Designing a minibinder against precorrin-2 dehydrogenase

The target is precorrin-2 dehydrogenase from Deinococcaceae.

Target sequence: MTLYPVFFDLRGQRAVVVGAGEVALRKTRGLLAADALVTVIAPEVHRDFESLDVNILARGYQQGDLQGARLIFACTSQPDVNDEVAAHARALGVFCNHASSPERGDLRLGAVLIQGPLQVAVNSGAELPHLAQALRDKLSHCLPTDLPIPAWSARREAALTLPEPQRALVLSTLKAEIRKAVGL

Starting binder: MTREEQRAVVRRFAARYAAEDGLSYDPAELEEDGNVFIARLWRAGEPEPDRLIFDWSPDGDFFRIRLER

A model of the two together, with the target as the first chain:
């Protein structure tokens, strides 16, 4: 099975998380770090939601709760509820992560490494989360940890305002510098 | 959700939080100001309670929650 890897820009977009246990808490933290607007639906919520900027519907999931969502996460301890959420999401044309049976959803999350502005997401391609996590951890030890990413970004942005041939020269120099810094 | 249903939710959450932290909560002691509900969680010997604050949407369907110590 081949997945299409993407990074979503979720700023100001509605995400719905059905369930409010440990799994839901981890996914909610990731969504909030991406500046999503998160609604959590569960009769009881993990205590740590008290520190999170989320909307809580303190009841069981109901059909219609998914309206307006750009992403949906089915994270309850009840597989039948998760299946229902995933089926409703598909009927709405909205991507859904199914936490207990990934094949019943159409959205996969990777093992994520974040170093400053750098993001790496690893998917094993084989429903092997321990492999994806091990590779993420190995990459965290292998990647340079002190790359001047903001400075490189600013240099590139400034160079784009230059006329040719100065623009091409500055960009090629920057490219070479970046490749050398990552060991190429 | 009706106003009384909102009170039931708030009391249920407050009772759970109090039990988990070894605090006391009196369900008759529920402060309401518009869409904001405040449950007070008392620790023995302390003059000020922890405040569990529920900020409900105007239609009463969902809330945001925070704990202030």
């Amino acid at each position: 099975m081949t997945l299409y890897p993407v990074f979503f820009d979720l700023r100001g977009q509605r995400a719905v998380v059905v369930g409010a246990g440990e799994v839901a808490l981890r996914k909610t933290r990731g969504l909030l770090a991406a500046d999503a607007l998160v609604t959590v639906i569960a009769p009881e919520v993990h205590r740590d939601f008290e520190s999170l900027d989320v909307n809580i519907l303190a009841r069981g999931y109901q059909q219609g709760d998914l309206q307006g969502a750009r992403l949906i996460f089915a994270c309850t301890s009840q597989p039948d509820v998760n299946d229902e959420v995933a089926a409703h999401a598909r009927a709405l044309g909205v991507f859904c992560n199914h936490a207990s049976s990934p094949e019943r959803g159409d959205l996969r999350l990777g093992a994520v490494l974040i170093q400053g502005p750098l993001q790496v997401a690893v998917n094993s391609g084989a429903e092997l989360p321990h492999l994806a996590q091990a590779l993420r951890d190995k990459l965290s030890h292998c990647l340079p940890t002190d790359l001047p990413i903001p400075a490189w970004s600013a240099r590139r942005e400034a160079a784009l305002t230059l006329p040719e041939p100065q623009r091409a020269l500055v960009l090629s120099t920057l490219k070479a510098e970046i490749r050398k810094a990552v060991g190429l | 959700m009706t106003r009384e249903e909102q009170r039931a939710v708030v009391r249920r959450f407050a009772a759970r939080y109090a039990a988990e932290d070894g605090l006391s909560y009196d369900p008759a002691e529920l402060e309401e100001d518009g869409n904001v509900f405040i449950a007070r969680l008392w620790r023995a010997g302390e003059p000020e309670p922890d405040r569990l604050i529920f900020d409900w949407s105007p239609d009463g369907d969902f809330f945001r929650i925070r704990l202030e110590r």

Every structure and every effect on binding here is predicted by a model, not measured.

Q: The binder's loop residue Asp61 only grazes the target's Ile56 and Leu57. What does histidine in its place do?

A: Predicted binding is about the same, so the starting design remains the current lead. Histidine is just as loosely engaged, which suggests the position contributes little.

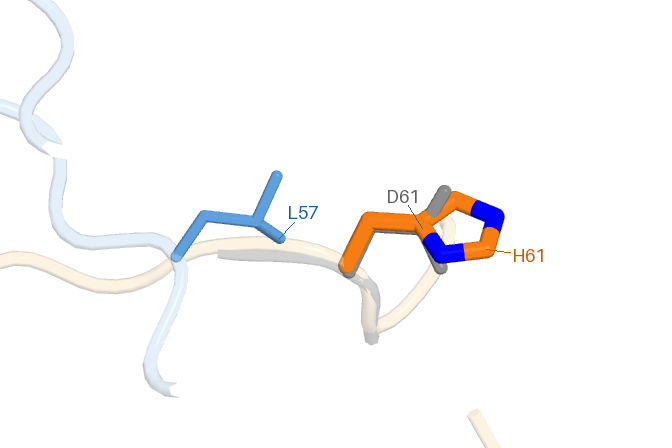
Histidine in place of Asp61 near target Leu57, with the old side chain gray, the new one orange and target residues blue. Only one of the repeated predictions is pictured each time, with dashes for its possible hydrogen bonds; only those that persist from model to model count as bonds in the text.

Q: Glu20, on the binder's first helix, forms a salt bridge with target Arg47. How does glycine fare there?

A: Predicted binding is far weaker. Glycine makes no lasting contact, the binder shifts, and its Arg12 and Phe13 lose interactions too. Losing the charge probably matters, and glycine may also loosen the helix.

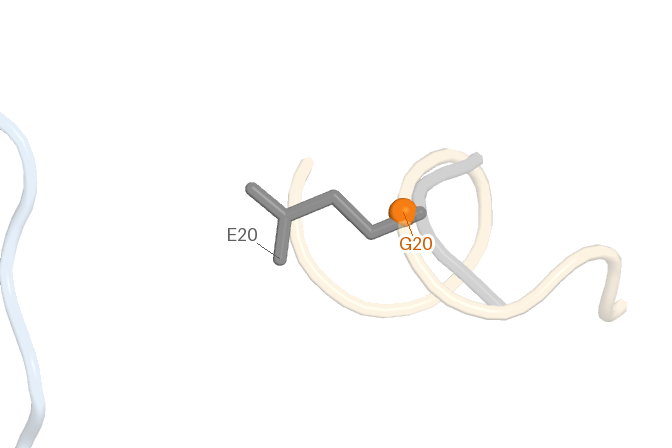
Glycine in place of Glu20, with the two binders overlaid.

Q: What about asparagine in place of Glu20, together with glutamine in place of Phe62, a loop residue resting on target Asn55 and Leu57?

A: This mutant is far inferior by the score, and the model cannot place it reliably. It gives up both a negative charge and an aromatic ring, and either could be responsible.

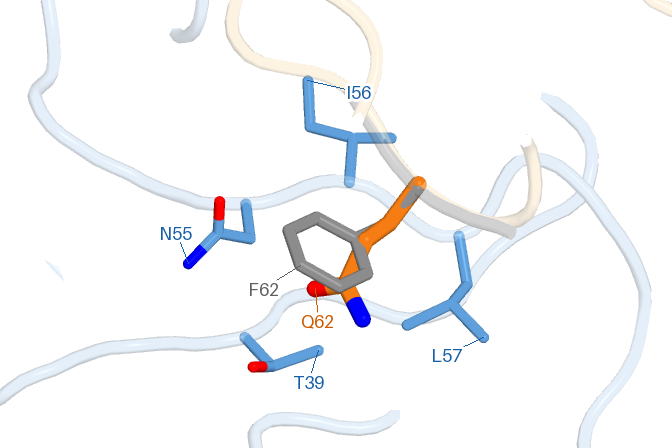
Glutamine in place of Phe62, with target Thr39, Asn55, Ile56 and Leu57.

Q: Phe63, on the binder's fourth strand, lies against target Ile56 and Ala58 and shares a backbone hydrogen bond with Ile56. What if it becomes valine?

A: The swap is predicted to be very damaging, leaving no dependable binding arrangement. Valine suits strands and could make the same backbone bond, so the larger ring's packing is probably what is missed.

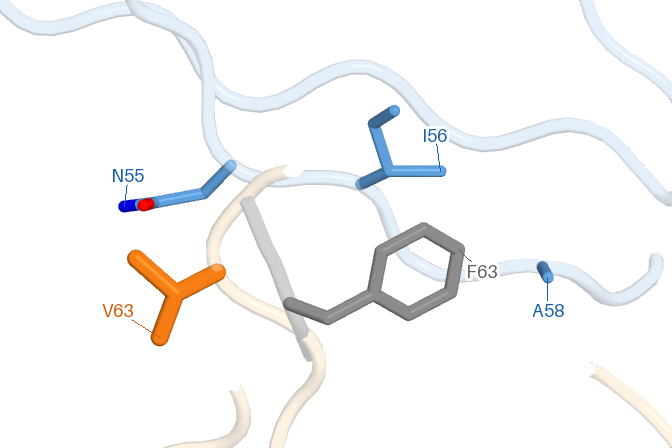
Valine in place of Phe63, overlaid on the earlier pose, with target Asn55, Ile56 and Ala58.

Q: How does tryptophan do in place of Phe62, the ring over target Asn55 and Leu57?

A: Predicted binding is stronger, and this mutant becomes the current lead. Tryptophan touches the same residues, and its broader ring likely covers them more fully.

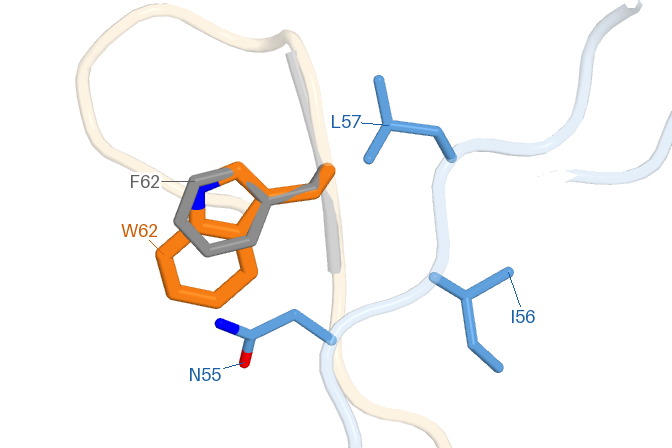
Tryptophan in place of Phe62, with target Asn55, Ile56 and Leu57.

Q: The binder's strand residue Arg64 lies along target Asp53 and Val54, forming a salt bridge with Asp53 and a hydrogen bond with Asn55. What does lysine do there?

A: It is superior by the score and joins Trp62 in the current lead. Lysine keeps both polar links while shedding the packing, so the contacts do not explain the gain.

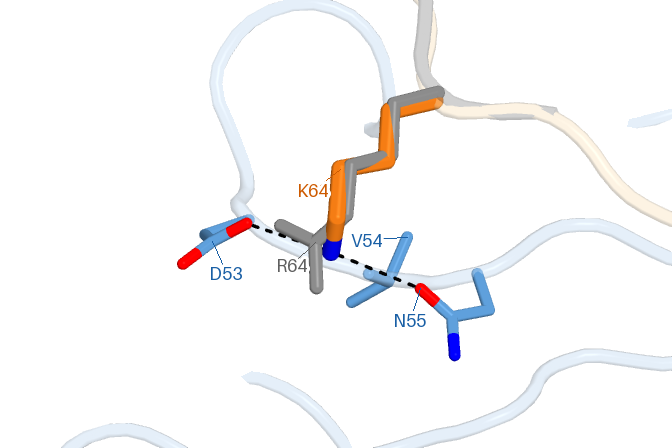
Lysine in place of Arg64, with target Asp53, Val54 and Asn55.

Q: Next along the strand, Ile65 sits against target Glu50 and Ile56. What comes of tyrosine in its place?

A: Predicted binding is weaker. Tyrosine additionally reaches target Val45 and Phe49 and makes a backbone hydrogen bond with Ser51. However, binder Tyr17 trades its hydrogen bond to Glu50 for one to the Arg47 backbone, and Lys64 loses its bond to Asn55. The bulky ring may gain contacts at its neighbours' expense.

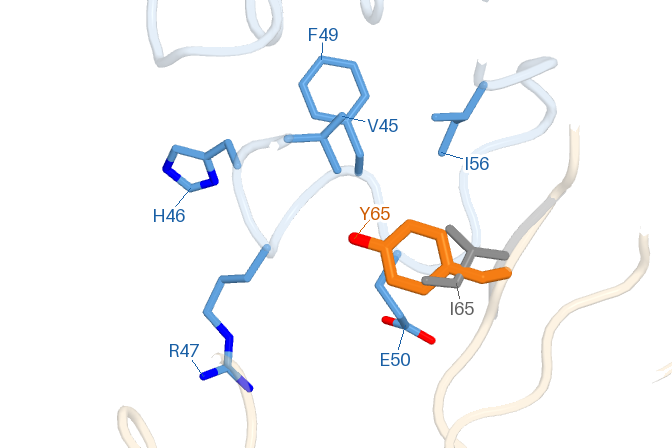
Tyrosine in place of Ile65, with target Val45, Phe49, Glu50 and Ile56.

Q: Binder Glu20 pairs with target Arg47, while Arg66, on the binder's strand, just brushes target Glu50. What about phenylalanine in place of Glu20 and glutamate in place of Arg66?

A: Together they are predicted to be very damaging, and no convincing complex emerges. Removing the salt bridge is a plausible cause, though the charge reversal at 66 may contribute.

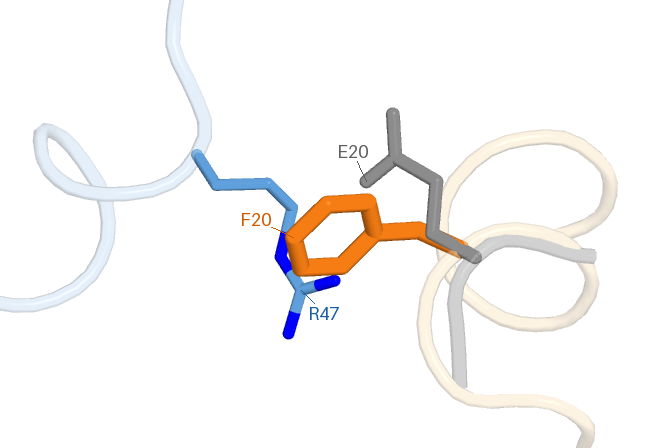
Phenylalanine in place of Glu20, overlaid on the earlier pose, with target Arg47.

Q: What happens with methionine in place of Ile65, against target Glu50 and Ile56?

A: The swap is predicted to be tolerated, with no clear gain, and is not kept. Methionine touches the same residues, apparently fitting as another nonaromatic hydrophobic side chain.

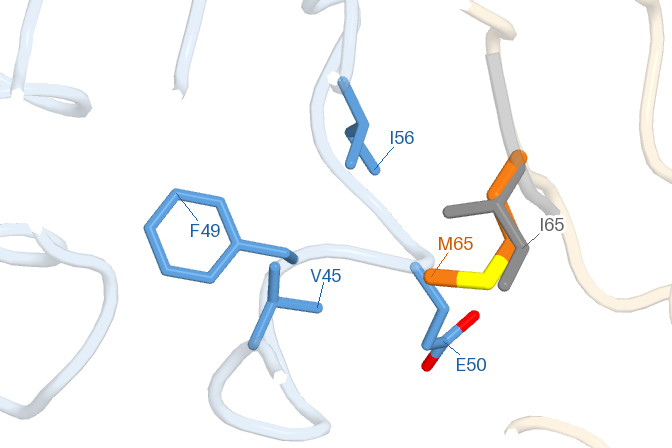
Methionine in place of Ile65, with target Val45, Phe49, Glu50 and Ile56.

Q: Asp21, on the binder's helix, also forms a salt bridge with target Arg47. How does glutamate fare there, combined with asparagine in place of Ile65?

A: Predicted binding is far weaker. Glu21 still pairs with Arg47, but binder Glu20 no longer does, and Tyr17 loses contacts. Asn65 keeps target Glu50 but loses Ile56, probably because a polar amide suits that hydrophobic partner poorly.

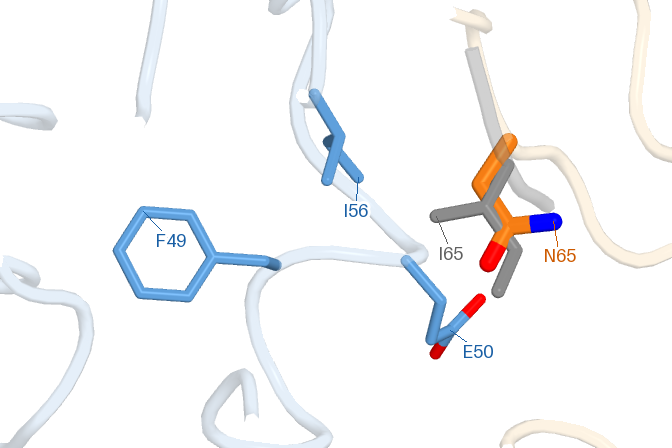
Asparagine in place of Ile65, with target Phe49, Glu50 and Ile56.

Q: The binder's helix residue Tyr17 leans on target Arg47 and hydrogen-bonds to Glu50, while its Lys64 holds target Asp53 and Asn55. What about serine in place of Tyr17 and tryptophan in place of Lys64?

A: By the score this mutant is far inferior, and its position on the target is uncertain. Serine lacks tyrosine's reach and tryptophan lacks lysine's charge, so either swap could account for it.

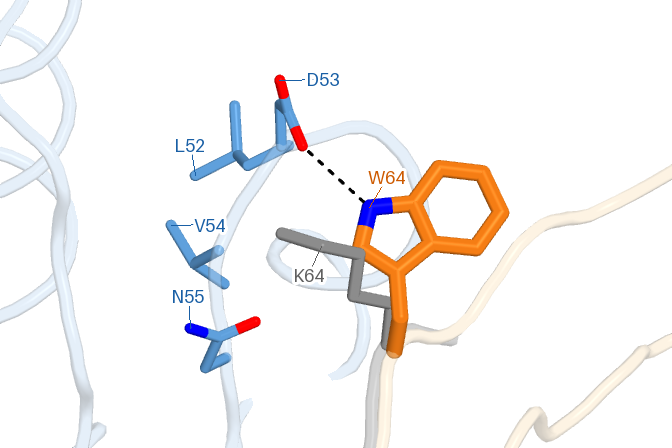
Tryptophan in place of Lys64, with target Leu52, Asp53, Val54 and Asn55.

Q: Arg11, on the binder's helix, has no consistent target contact, while Ile65 meets target Glu50 and Ile56. What follows from histidine in place of Arg11 and leucine in place of Ile65?

A: The pair is predicted to be advantageous, and both enter the current lead. His11 stays off the target, and Leu65 keeps isoleucine's partners. Leucine's shape may fit better, but neither swap is tested alone.

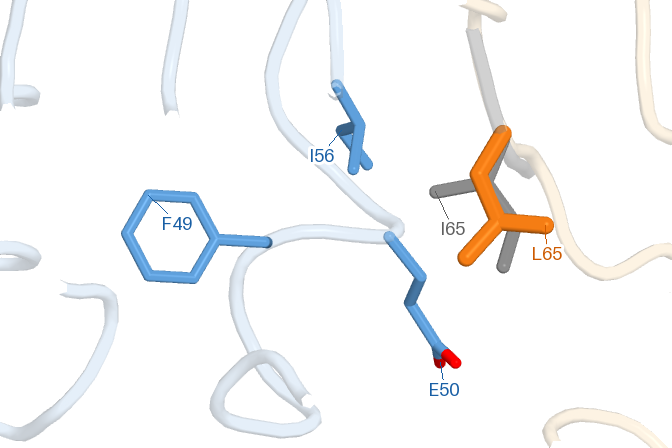
Leucine in place of Ile65, with target Phe49, Glu50 and Ile56.

Q: The binder's strand residue Leu67 rests on target Glu50. What does tyrosine do in its place?

A: Predicted binding is essentially unchanged, and the current lead keeps leucine. Tyrosine also rests on Glu50, suggesting room for a ring but little benefit from one.

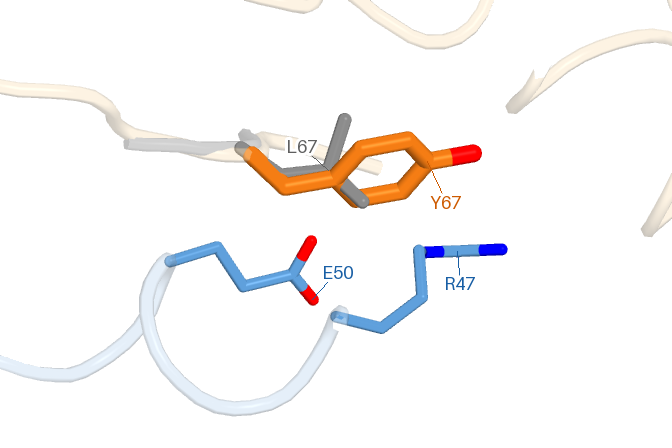
Tyrosine in place of Leu67, with target Arg47 and Glu50.

Q: What about valine in place of Trp62, which covers target Asn55 and Leu57, plus tyrosine in place of Leu65, which touches target Glu50 and Ile56?

A: The mutant is inferior by the score. Val62 keeps tryptophan's partners and adds Ile56. Tyr65 again reaches target Val45, Phe49 and Ser51, while binder Tyr17 and Lys64 again lose their hydrogen bonds to Glu50 and Asn55. That repetition implicates tyrosine, though the smaller residue at 62 may also matter.

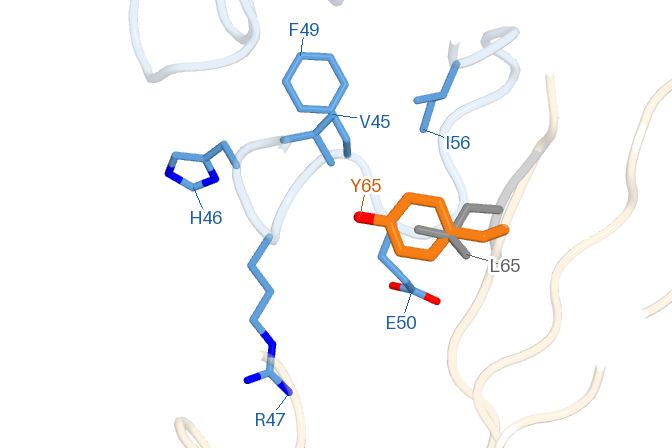
Tyrosine in place of Leu65, with target Val45, Phe49, Glu50 and Ile56.

Q: On the binder's helix, Phe13 contacts target Val45 and Ala58, and Arg16 pairs with target Glu44 and hydrogen-bonds to the Val45 backbone. How do asparagine in place of Phe13 and methionine in place of Arg16 fare?

A: Predicted binding is far weaker. Asn13 only skims the target, Met16 touches Glu44 without a charge to offer, and binder Arg12 and Glu20 lose their salt bridges. Together the swaps seem to loosen the helix's hold.

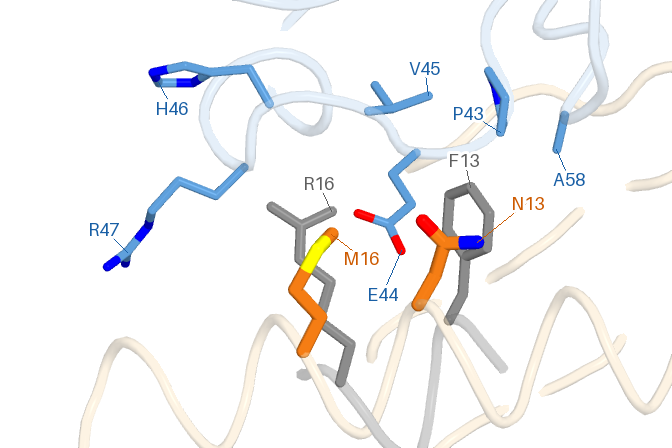
Asparagine in place of Phe13 and methionine in place of Arg16, with target Pro43 through Arg47 and Ala58.

Q: What does glutamate in place of Asp21, a partner of target Arg47, do alone?

A: It is predicted to be damaging. Its own salt bridge survives, but binder Glu20 loses its bridge and Tyr17 its hydrogen bond to target Glu50. The longer side chain probably disturbs the arrangement around Arg47. The drop is smaller than with Asn65 alongside, suggesting that asparagine adds harm of its own.

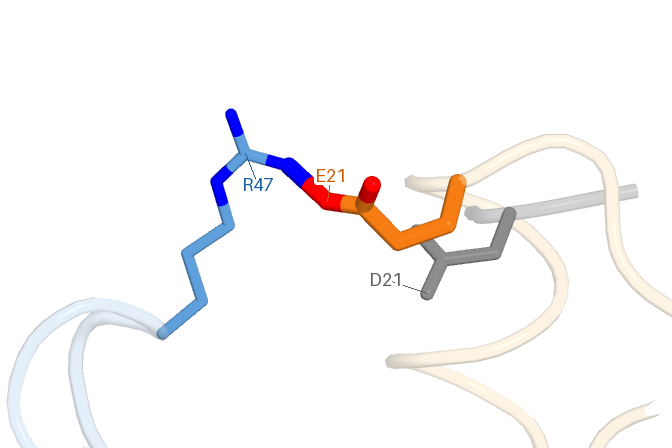
Glutamate in place of Asp21, with target Arg47.

The best design overall carries His11, Trp62, Lys64 and Leu65. Its predicted binding is far stronger than the starting binder's, and its interface is modelled with confidence.

Final binder: MTREEQRAVVHRFAARYAAEDGLSYDPAELEEDGNVFIARLWRAGEPEPDRLIFDWSPDGDWFKLRLER

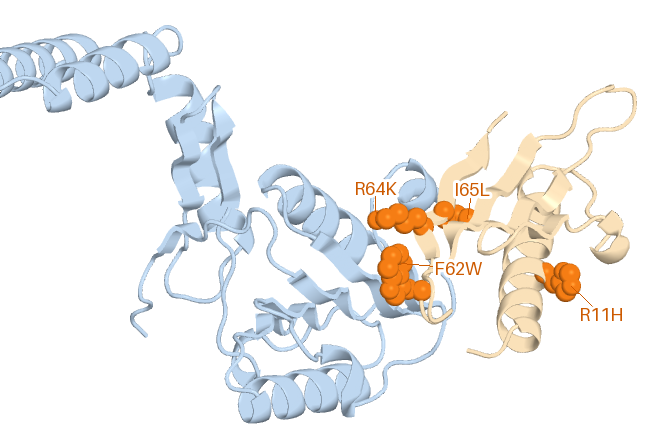
The final complex, with the target pale blue, the binder pale orange and the changed side chains as orange spheres.

The predictions favor a binder that meets this target with a helix and a strand. On the helix, they favor arginines at 12 and 16 facing target Glu44, phenylalanine at 13 over Val45 and Ala58, and tyrosine at 17 against Arg47 and Glu50. Glutamate at 20 and aspartate at 21 share target Arg47. The evidence for 12, 13, 16 and 17 comes only from contacts or paired swaps.

Along the loop and strand, they favor tryptophan at 62 over target Asn55 and Leu57, phenylalanine at 63 against Ile56 and Ala58, lysine at 64 beside Asp53, and a nonaromatic hydrophobic residue such as leucine at 65. Positions 61 and 67 accept the alternatives tried. The changes to avoid are removing the acid at 20, lengthening the one at 21, shrinking the side chain at 63, and putting tyrosine, or probably asparagine, at 65.